The target was MJ0905, an uncharacterized protein from Methanocaldococcus jannaschii: MSLAFIDPMIIRSLNKSKLRKKILYLLYKMYPHGIYLSEISRRVRSDPSNVLGCLKGMNGRYNGHFSLIELGLVECVERGGVKIYKLTDYGKKIVEVLKDQDSDFIESLRW

We began with this 88-residue minibinder: NLGPGEEPQTLASFAEISLSLVALAPPDASPAGVVANLEKGHEIALVDARRDGVDPDKVREVFRRLMALDLSDDEEMMRFLRDFEASQ

Predicted complex (target, then binder):
Amino acid sequence: MSLAFIDPMIIRSLNKSKLRKKILYLLYKMYPHGIYLSEISRRVRSDPSNVLGCLKGMNGRYNGHFSLIELGLVECVERGGVKIYKLTDYGKKIVEVLKDQDSDFIESLRW
Amino acid sequence: NLGPGEEPQTLASFAEISLSLVALAPPDASPAGVVANLEKGHEIALVDARRDGVDPDKVREVFRRLMALDLSDDEEMMRFLRDFEASQ
């Protein structure tokens, strides 16, 4: 897995959205812990509806709206009626590859 | 037709997918493997181009020009993108 190509769909989806990237890198910093929607929204400074769209999506994959959950990078876990979003093991592996080549990851350490 | 959290796309946005795909290739990937992965990424991007409000014929031409470069030469690839953005 560490020697495999990253799915170009993942690269395309992150290329279109700095917000998707910010959320992904935030969840990497919190790994293995999850955080709830309003906390994500506060930390990335974006409204909850855009953050939710980045997490869960709105449309099919051909619309360029593949969400972090649809890509398999993030999962939603429910604890006591509260939805928590966390990076998957696959998402962690993907970020490990991306972070070495992405100046946005360096900036994310300051968020 | 922007999706949640997405930015407006330009021809330069599509050129950057090629740079990303090359930069993120496994270090032991064969040249043929890198080319095959780029072709896959270009096909995915072309499906979205019209939806993103960018002329697919122009995107196809940008990809053609990128594929003619020496893909192992990071400076040539970066210079292409820089000059391309300046010409927009």
């Amino acid at each position: 897995m560490s020697l495999a190509f990253i799915d170009p769909m993942i690269i395309r989806s992150l290329n279109k959205s700095k917000l998707r990237k910010k959320i992904l890198y935030l969840l990497y910093k919190m790994y293995p812990h999850g955080i709830y929607l309003s906390e994500i929204s506060r930390r990335v400074r974006s409204d909850p509806s855009n953050v939710l769209g980045c997490l869960k999506g709105m449309n099919g994959r051909y619309n360029g709206h593949f969400s972090l959950i649809e890509l398999g990078l993030v999962e939603c876990v429910e604890r006591g009626g509260v939805k928590i979003y966390k990076l998957t093991d696959y998402g962690k592996k993907i970020v490990e590859v991306l972070k070495d080549q992405d100046s946005d990851f360096i900036e994310s350490l300051r968020w | 037709n922007l999706g949640p959290g997405e930015e407006p796309q330009t021809l330069a946005s599509f050129a950057e997918i090629s740079l990303s795909l090359v930069a993120l290739a496994p270090p032991d990937a064969s040249p043929a493997g890198v080319v095959a992965n780029l072709e896959k990424g270009h096909e995915i991007a072309l499906v979205d181009a019209r939806r993103d409000g960018v002329d697919p014929d122009k995107v196809r031409e940008v990809f053609r020009r990128l594929m003619a470069l020496d893909l192992s030469d990071d400076e040539e690839m970066m210079r292409f993108l820089r000059d391309f953005e300046a010409s927009q």

Our site had a hydrophobic side, around target F5, P8, I11 and L98, and a basic side, around target R12, K16 and R20. The binder's first two helices and their connecting loop covered the former, while its N-terminal loop ran along the latter. Every structure and outcome here was computed, and none was measured. A script chose the mutations, always applying them to the best design so far, the incumbent.

## Design 1: L24I/A45Y

Binder L24 nestled among target I6, I11, L98 and Q101, while A45 grazed target R12. The predicted effect of L24I/A45Y on the binder's hold: far looser. No reliable complex emerged. Isoleucine's branching or tyrosine's bulk may have spoiled the fit.

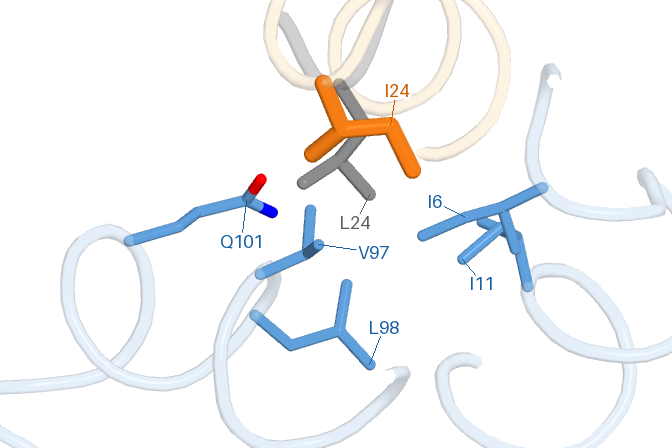
L24I, with the old side chain gray, the new one orange, and target I6, I11, V97, L98 and Q101 blue. Each close-up shows one of several predicted models, with close polar atoms joined by dashes; a bond that most other predictions lack is treated as absent in the text.

## Design 2: G5T/E16Y/P26V

The backbone of G5 hydrogen-bonded to target S17, E16 brushed target N15, and P26 rested on target L3, A4 and F5. Think of G5T/E16Y/P26V as a large predicted downgrade to binding. The binder's placement became uncertain, perhaps because proline's ring had shaped the loop between the helices.

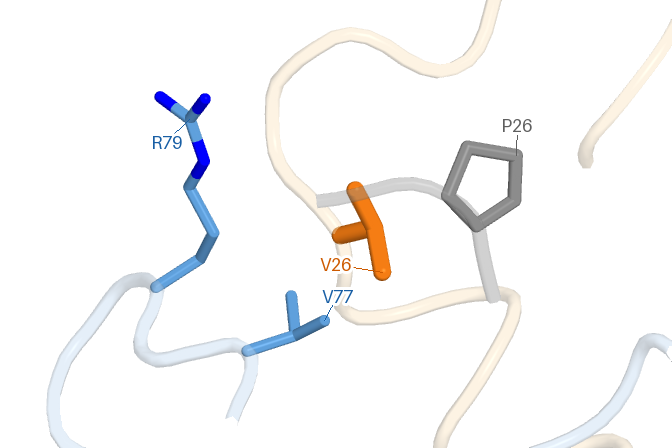
P26V near target V77 and R79, with the old binder overlaid on the new pose.

## Design 3: F14Q/L24W/P26Y/K40N

F14 leaned on target R12 and K40 on target P8, while L24 and P26 covered the patches around target I11 and F5. What happened to predicted binding with these mutations was that it plunged. There were no trustworthy contacts to read, though two large aromatics could have crowded the hydrophobic side.

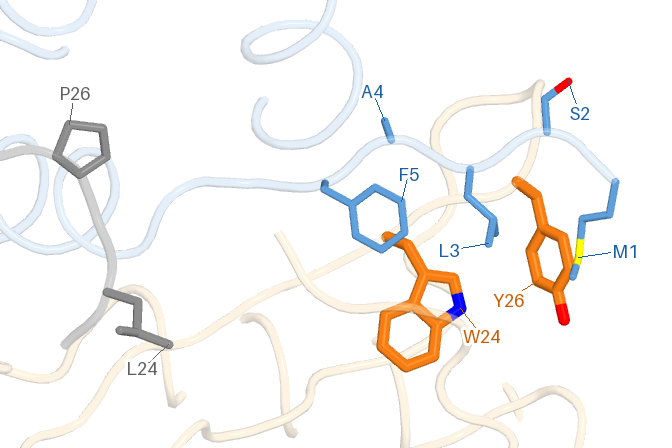
L24W and P26Y near target M1 through F5, with the old binder overlaid on the new pose.

## Design 4: A25T/R51S

A25 touched target F5, and R51 hydrogen-bonded to target N63 and the backbone of target Y62. A25T/R51S greatly weakened modelled binding, leaving no dependable arrangement. Serine lacked arginine's reach, and threonine may have disturbed the loop.

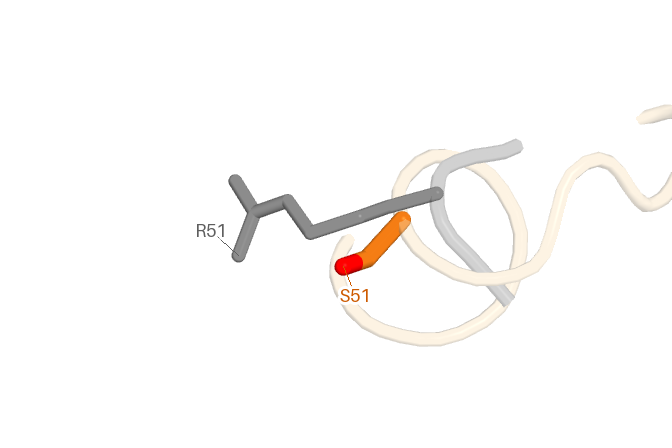
R51S, with the old binder overlaid on the new pose and no target residue near enough to draw.

## Design 5: F14Q/V34M

F14 lay against target R12, and V34 only skimmed target F5. After F14Q/V34M, the expected affinity was much lower, and the docking was unresolved. F14Q had now appeared in two losses, but never alone, so we could not blame the missing ring.

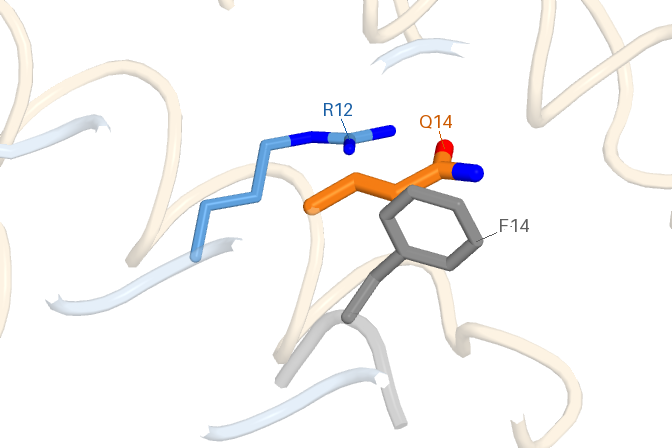
F14Q beside target R12.

## Design 6: E7Q/V34M

V34M returned at the edge of target F5, paired with E7Q. E7 had lain along target K18 and bonded backbone to backbone with target K16. The computed effect on the hold: much looser. No convincing pose remained. Removing a negative charge near lysines might have hurt, as might the longer methionine.

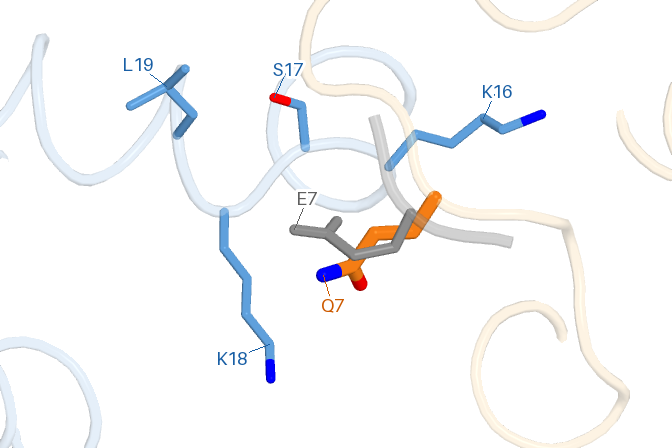
E7Q beside target K16, S17, K18 and L19.

## Design 7: E16T/V34Y/R51W

E16 and V34 lightly touched target N15 and F5, respectively, and R51 engaged target Y62 and N63. This trio amounted to a steep downgrade in predicted binding. With the complex undefined, crowding by two new aromatics on the second helix was only a guess.

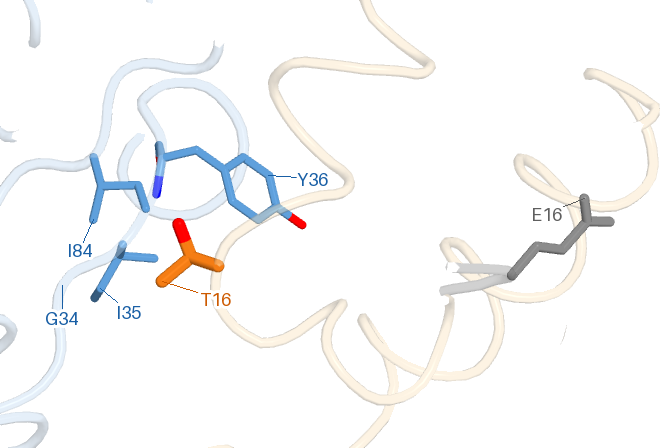
E16T near target G34, I35, Y36 and I84, with the old binder overlaid on the new pose.

## Design 8: Q9F/N37Q

Q9 sat against target K16, and N37 against target F5 and P8. With Q9F/N37Q, predicted binding went up, giving us a new incumbent.

F9 settled on target R12, which binder F14 released. Q37 kept the old packing and added a hydrogen bond to the backbone of target I6. Glutamine's extra reach plausibly helped, as could an aromatic face against arginine.

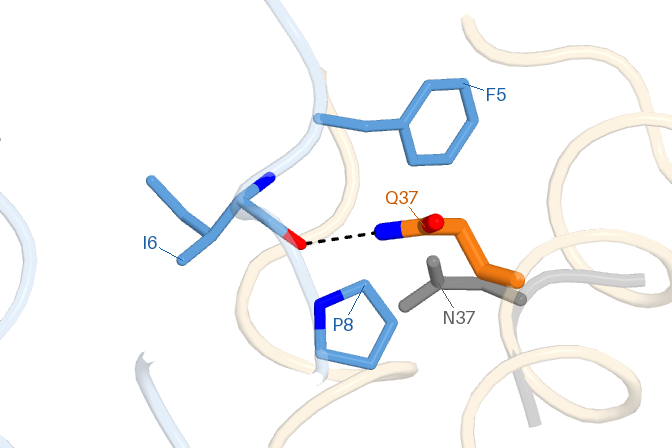
N37Q beside target F5, I6 and P8.

## Design 9: L24N/G33W

In our new incumbent, L24 contacted target I11, L98 and Q101, while G33 hardly reached target F5. L24N/G33W sharply weakened predicted binding.

The binder shifted. W33 lay on target F5 and P8, and N24 hydrogen-bonded to target Q101 but lost target L98. An amide was probably a poor trade for leucine there, although tryptophan could also have displaced the binder.

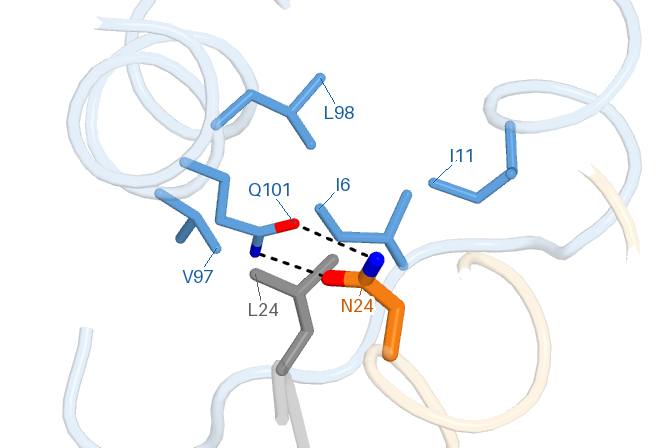
L24N among target I6, I11, V97, L98 and Q101.

## Design 10: G3P/S20E/K40R

G3 had no regular partner, S20 grazed target Q101, and K40 rested on target P8. After G3P/S20E/K40R, the modelled affinity was higher, and all three were carried forward.

P3 met target Y62, and R40 only brushed target P8. E20 reached target I11 and hydrogen-bonded to target Q101. That reach, or a stiffer loop, may have outweighed the like charges that now approached each other: E20 and target D102, and R51 and target R12.

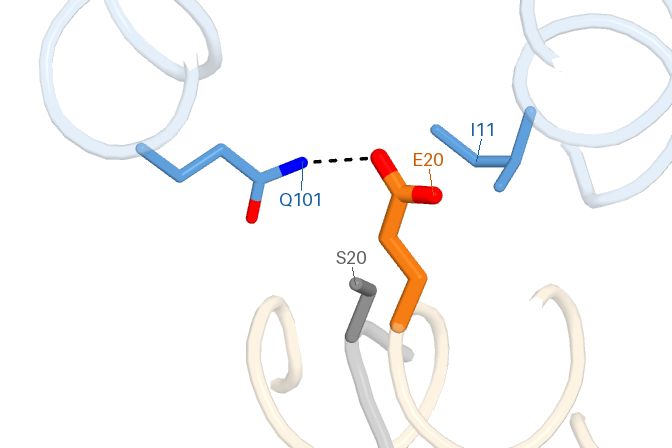
S20E beside target I11 and Q101.

## Design 11: N1F/E7Y/F9W

N1 skimmed target R61 and Y62. E7 held target K16 through backbone hydrogen bonds, and F9 just touched the same lysine. With aromatic replacements at all three, the predicted hold was far looser, and no credible pose was found. As in design 6, E7's charge was gone, hinting that it mattered on this basic surface.

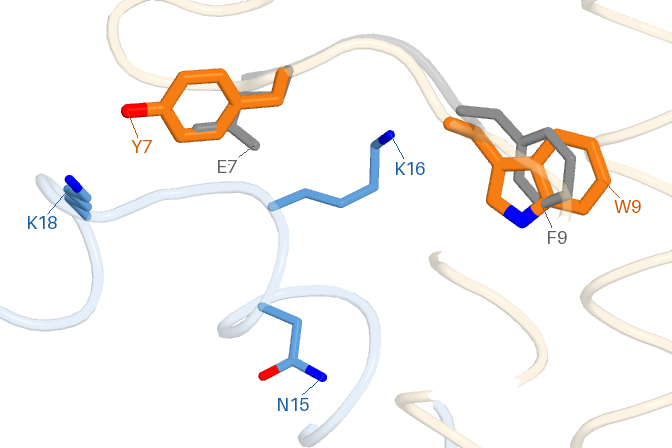
E7Y and F9W near target N15, K16 and K18.

## Design 12: P31A/G41A/K58E/E85I

G41 grazed target P8, while P31, K58 and E85 made no lasting contact. Think of these four mutations as a predicted upgrade, and this design as our new incumbent.

A41 still only grazed target P8 and the others stayed clear, though binder I17 gained packing on target I11. The contacts explained little. Alanine in place of glycine may have steadied the second helix.

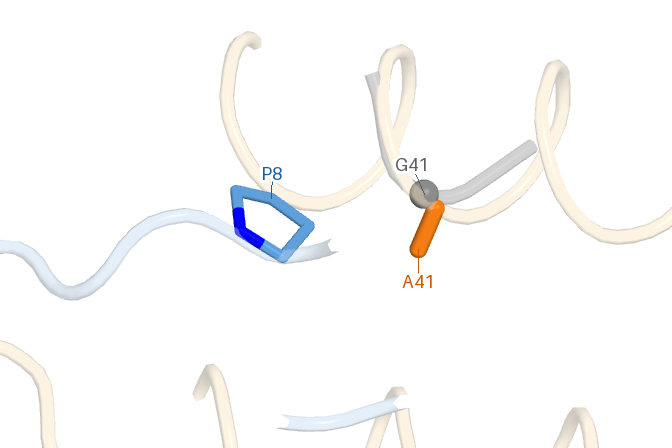
G41A beside target P8.

## Design 13: P3W/G5L

P3 lay on target Y62, and G5 hovered by target K16, S17 and K18. What predicted binding did with P3W/G5L was stay roughly put, so the incumbent remained.

W3 moved to target R61, and L5 spread over target N50, G53, M58 and Y62. Binder P8 lost its backbone bond to target K16, so the loop seemingly exchanged one set of interactions for another.

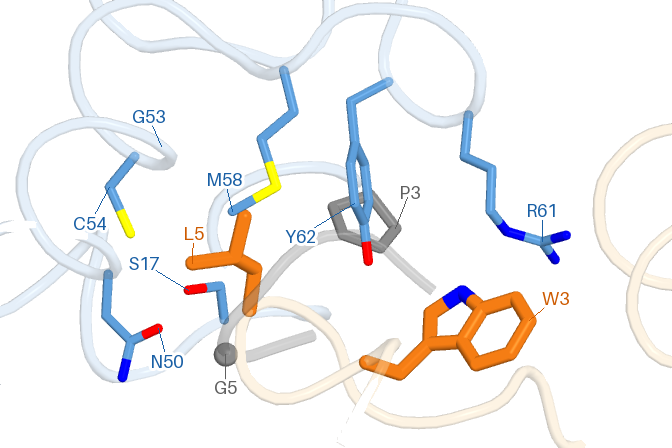
G5L and P3W near target S17, N50, M58, R61 and Y62.

## Design 14: G5S/E6W

Beside the lightly engaged G5, E6 formed salt bridges with target R12 and R20. G5S/E6W had essentially no effect on computed binding and was not kept.

S5 touched target L19, and W6 covered target R12, S13, K16, R20 and H65. A broad ring against cationic side chains may have compensated for the lost salt bridges.

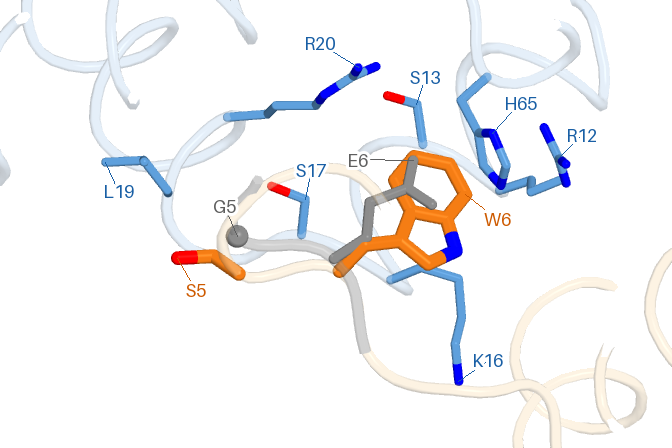
E6W and G5S near target R12, K16, L19, R20 and H65.

## Design 15: P4E/Q37N/A41W/E61A

P4 rested on target N50 and M58, Q37 bonded to target I6, A41 brushed target P8, and E61 had no steady partner. After these mutations, the expected affinity was far lower.

E4 retained the packing and N37 the hydrogen bond, so that bond did not require glutamine. W41 pressed on target P8 and R12, while binder R40 lost target P8 and E16 lost its bond to target N15. Tryptophan may have acted as a wedge.

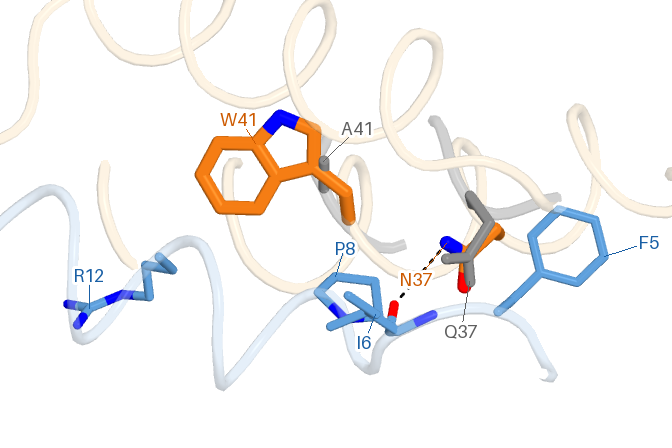
Q37N and A41W beside target F5, I6, P8 and R12.

## Design 16: S13D/E20N/L24N/D28M

S13 skimmed target N15 and K16, and D28 skimmed target M1. E20 and L24 both engaged target I11 and Q101, with L24 also reaching target L98. The modelled effect of changing all four: a looser hold.

D13 gained a salt bridge with target K16, and M28 found no partner. N24 took over from position 20 in bonding to target Q101, but gave up leucine's packing. As in design 9, lost hydrophobic contact was a likely cost.

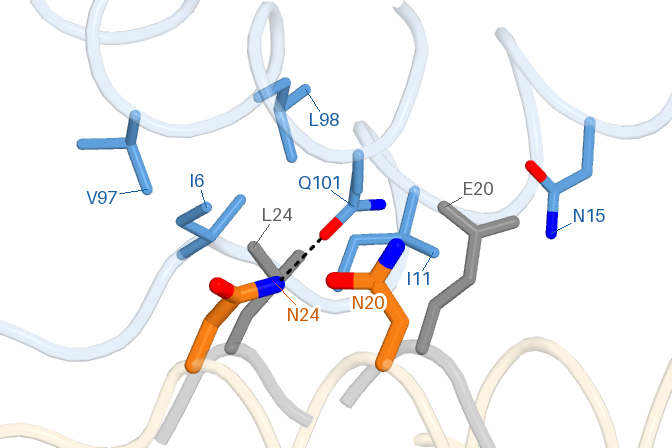
L24N and E20N near target I11, N15, L98 and Q101.

## Design 17: E16Q/I17T/D74P/E76A

E16 hydrogen-bonded to target N15, I17 lay across target I11, R12 and N15, and D74 and E76 sat outside the interface. These mutations were about neutral for predicted binding, and the incumbent stood.

Q16 merely brushed target N15, while T17 kept target I11 and R12. Binder E20 picked up a bond to target N15, possibly cushioning the change.

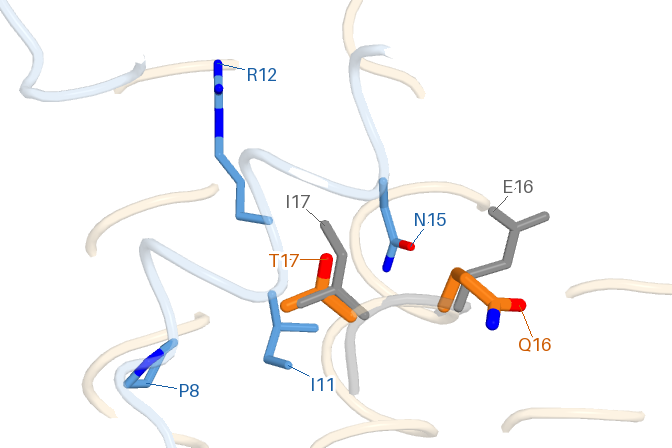
I17T and E16Q near target P8, I11, R12 and N15.

## What the predictions favored

Our best was design 12, carrying G3P/Q9F/S20E/P31A/N37Q/K40R/G41A/K58E/E85I. It had a confidently modelled interface and was predicted to bind far better than the start: NLPPGEEPFTLASFAEISLELVALAPPDASAAGVVAQLERAHEIALVDARRDGVDPDEVREVFRRLMALDLSDDEEMMRFLRDFIASQ

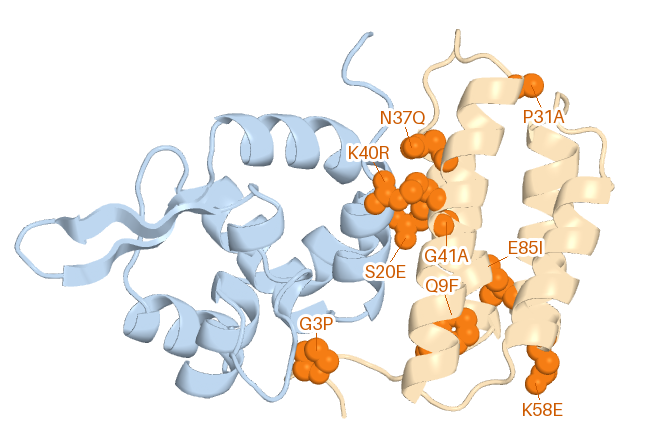
The whole final complex, with the target pale blue, the binder pale orange, and side chains that differ from the start as orange spheres.

So what did this target want? Mutations always came in groups, so each preference is an inference. On the hydrophobic side, the predictions favored moderately sized nonpolar residues: binder I17, L21 and L24 around target I11, binder P26, A29 and V34 around target F5, and binder I44 over target P8 and M9. Long polar side chains suited the rim, where E20 bonded to target Q101, Q37 bonded to the backbone of target I6, and R40 ended up in a salt bridge with target D7.

On the basic side, binder E6 and D48 paired with target arginines, the backbone of E7 held target K16, and P3 and P4 rested on target Y62 and M58. Larger side chains were tolerated at binder positions 3, 5 and 6, but brought no net gain.

For your own binder, the predictions favored keeping leucine at 24, proline at 26 and glutamate at 7, and avoiding bulky replacements at 33, 34, 41 and 45, where the second helix faced the target.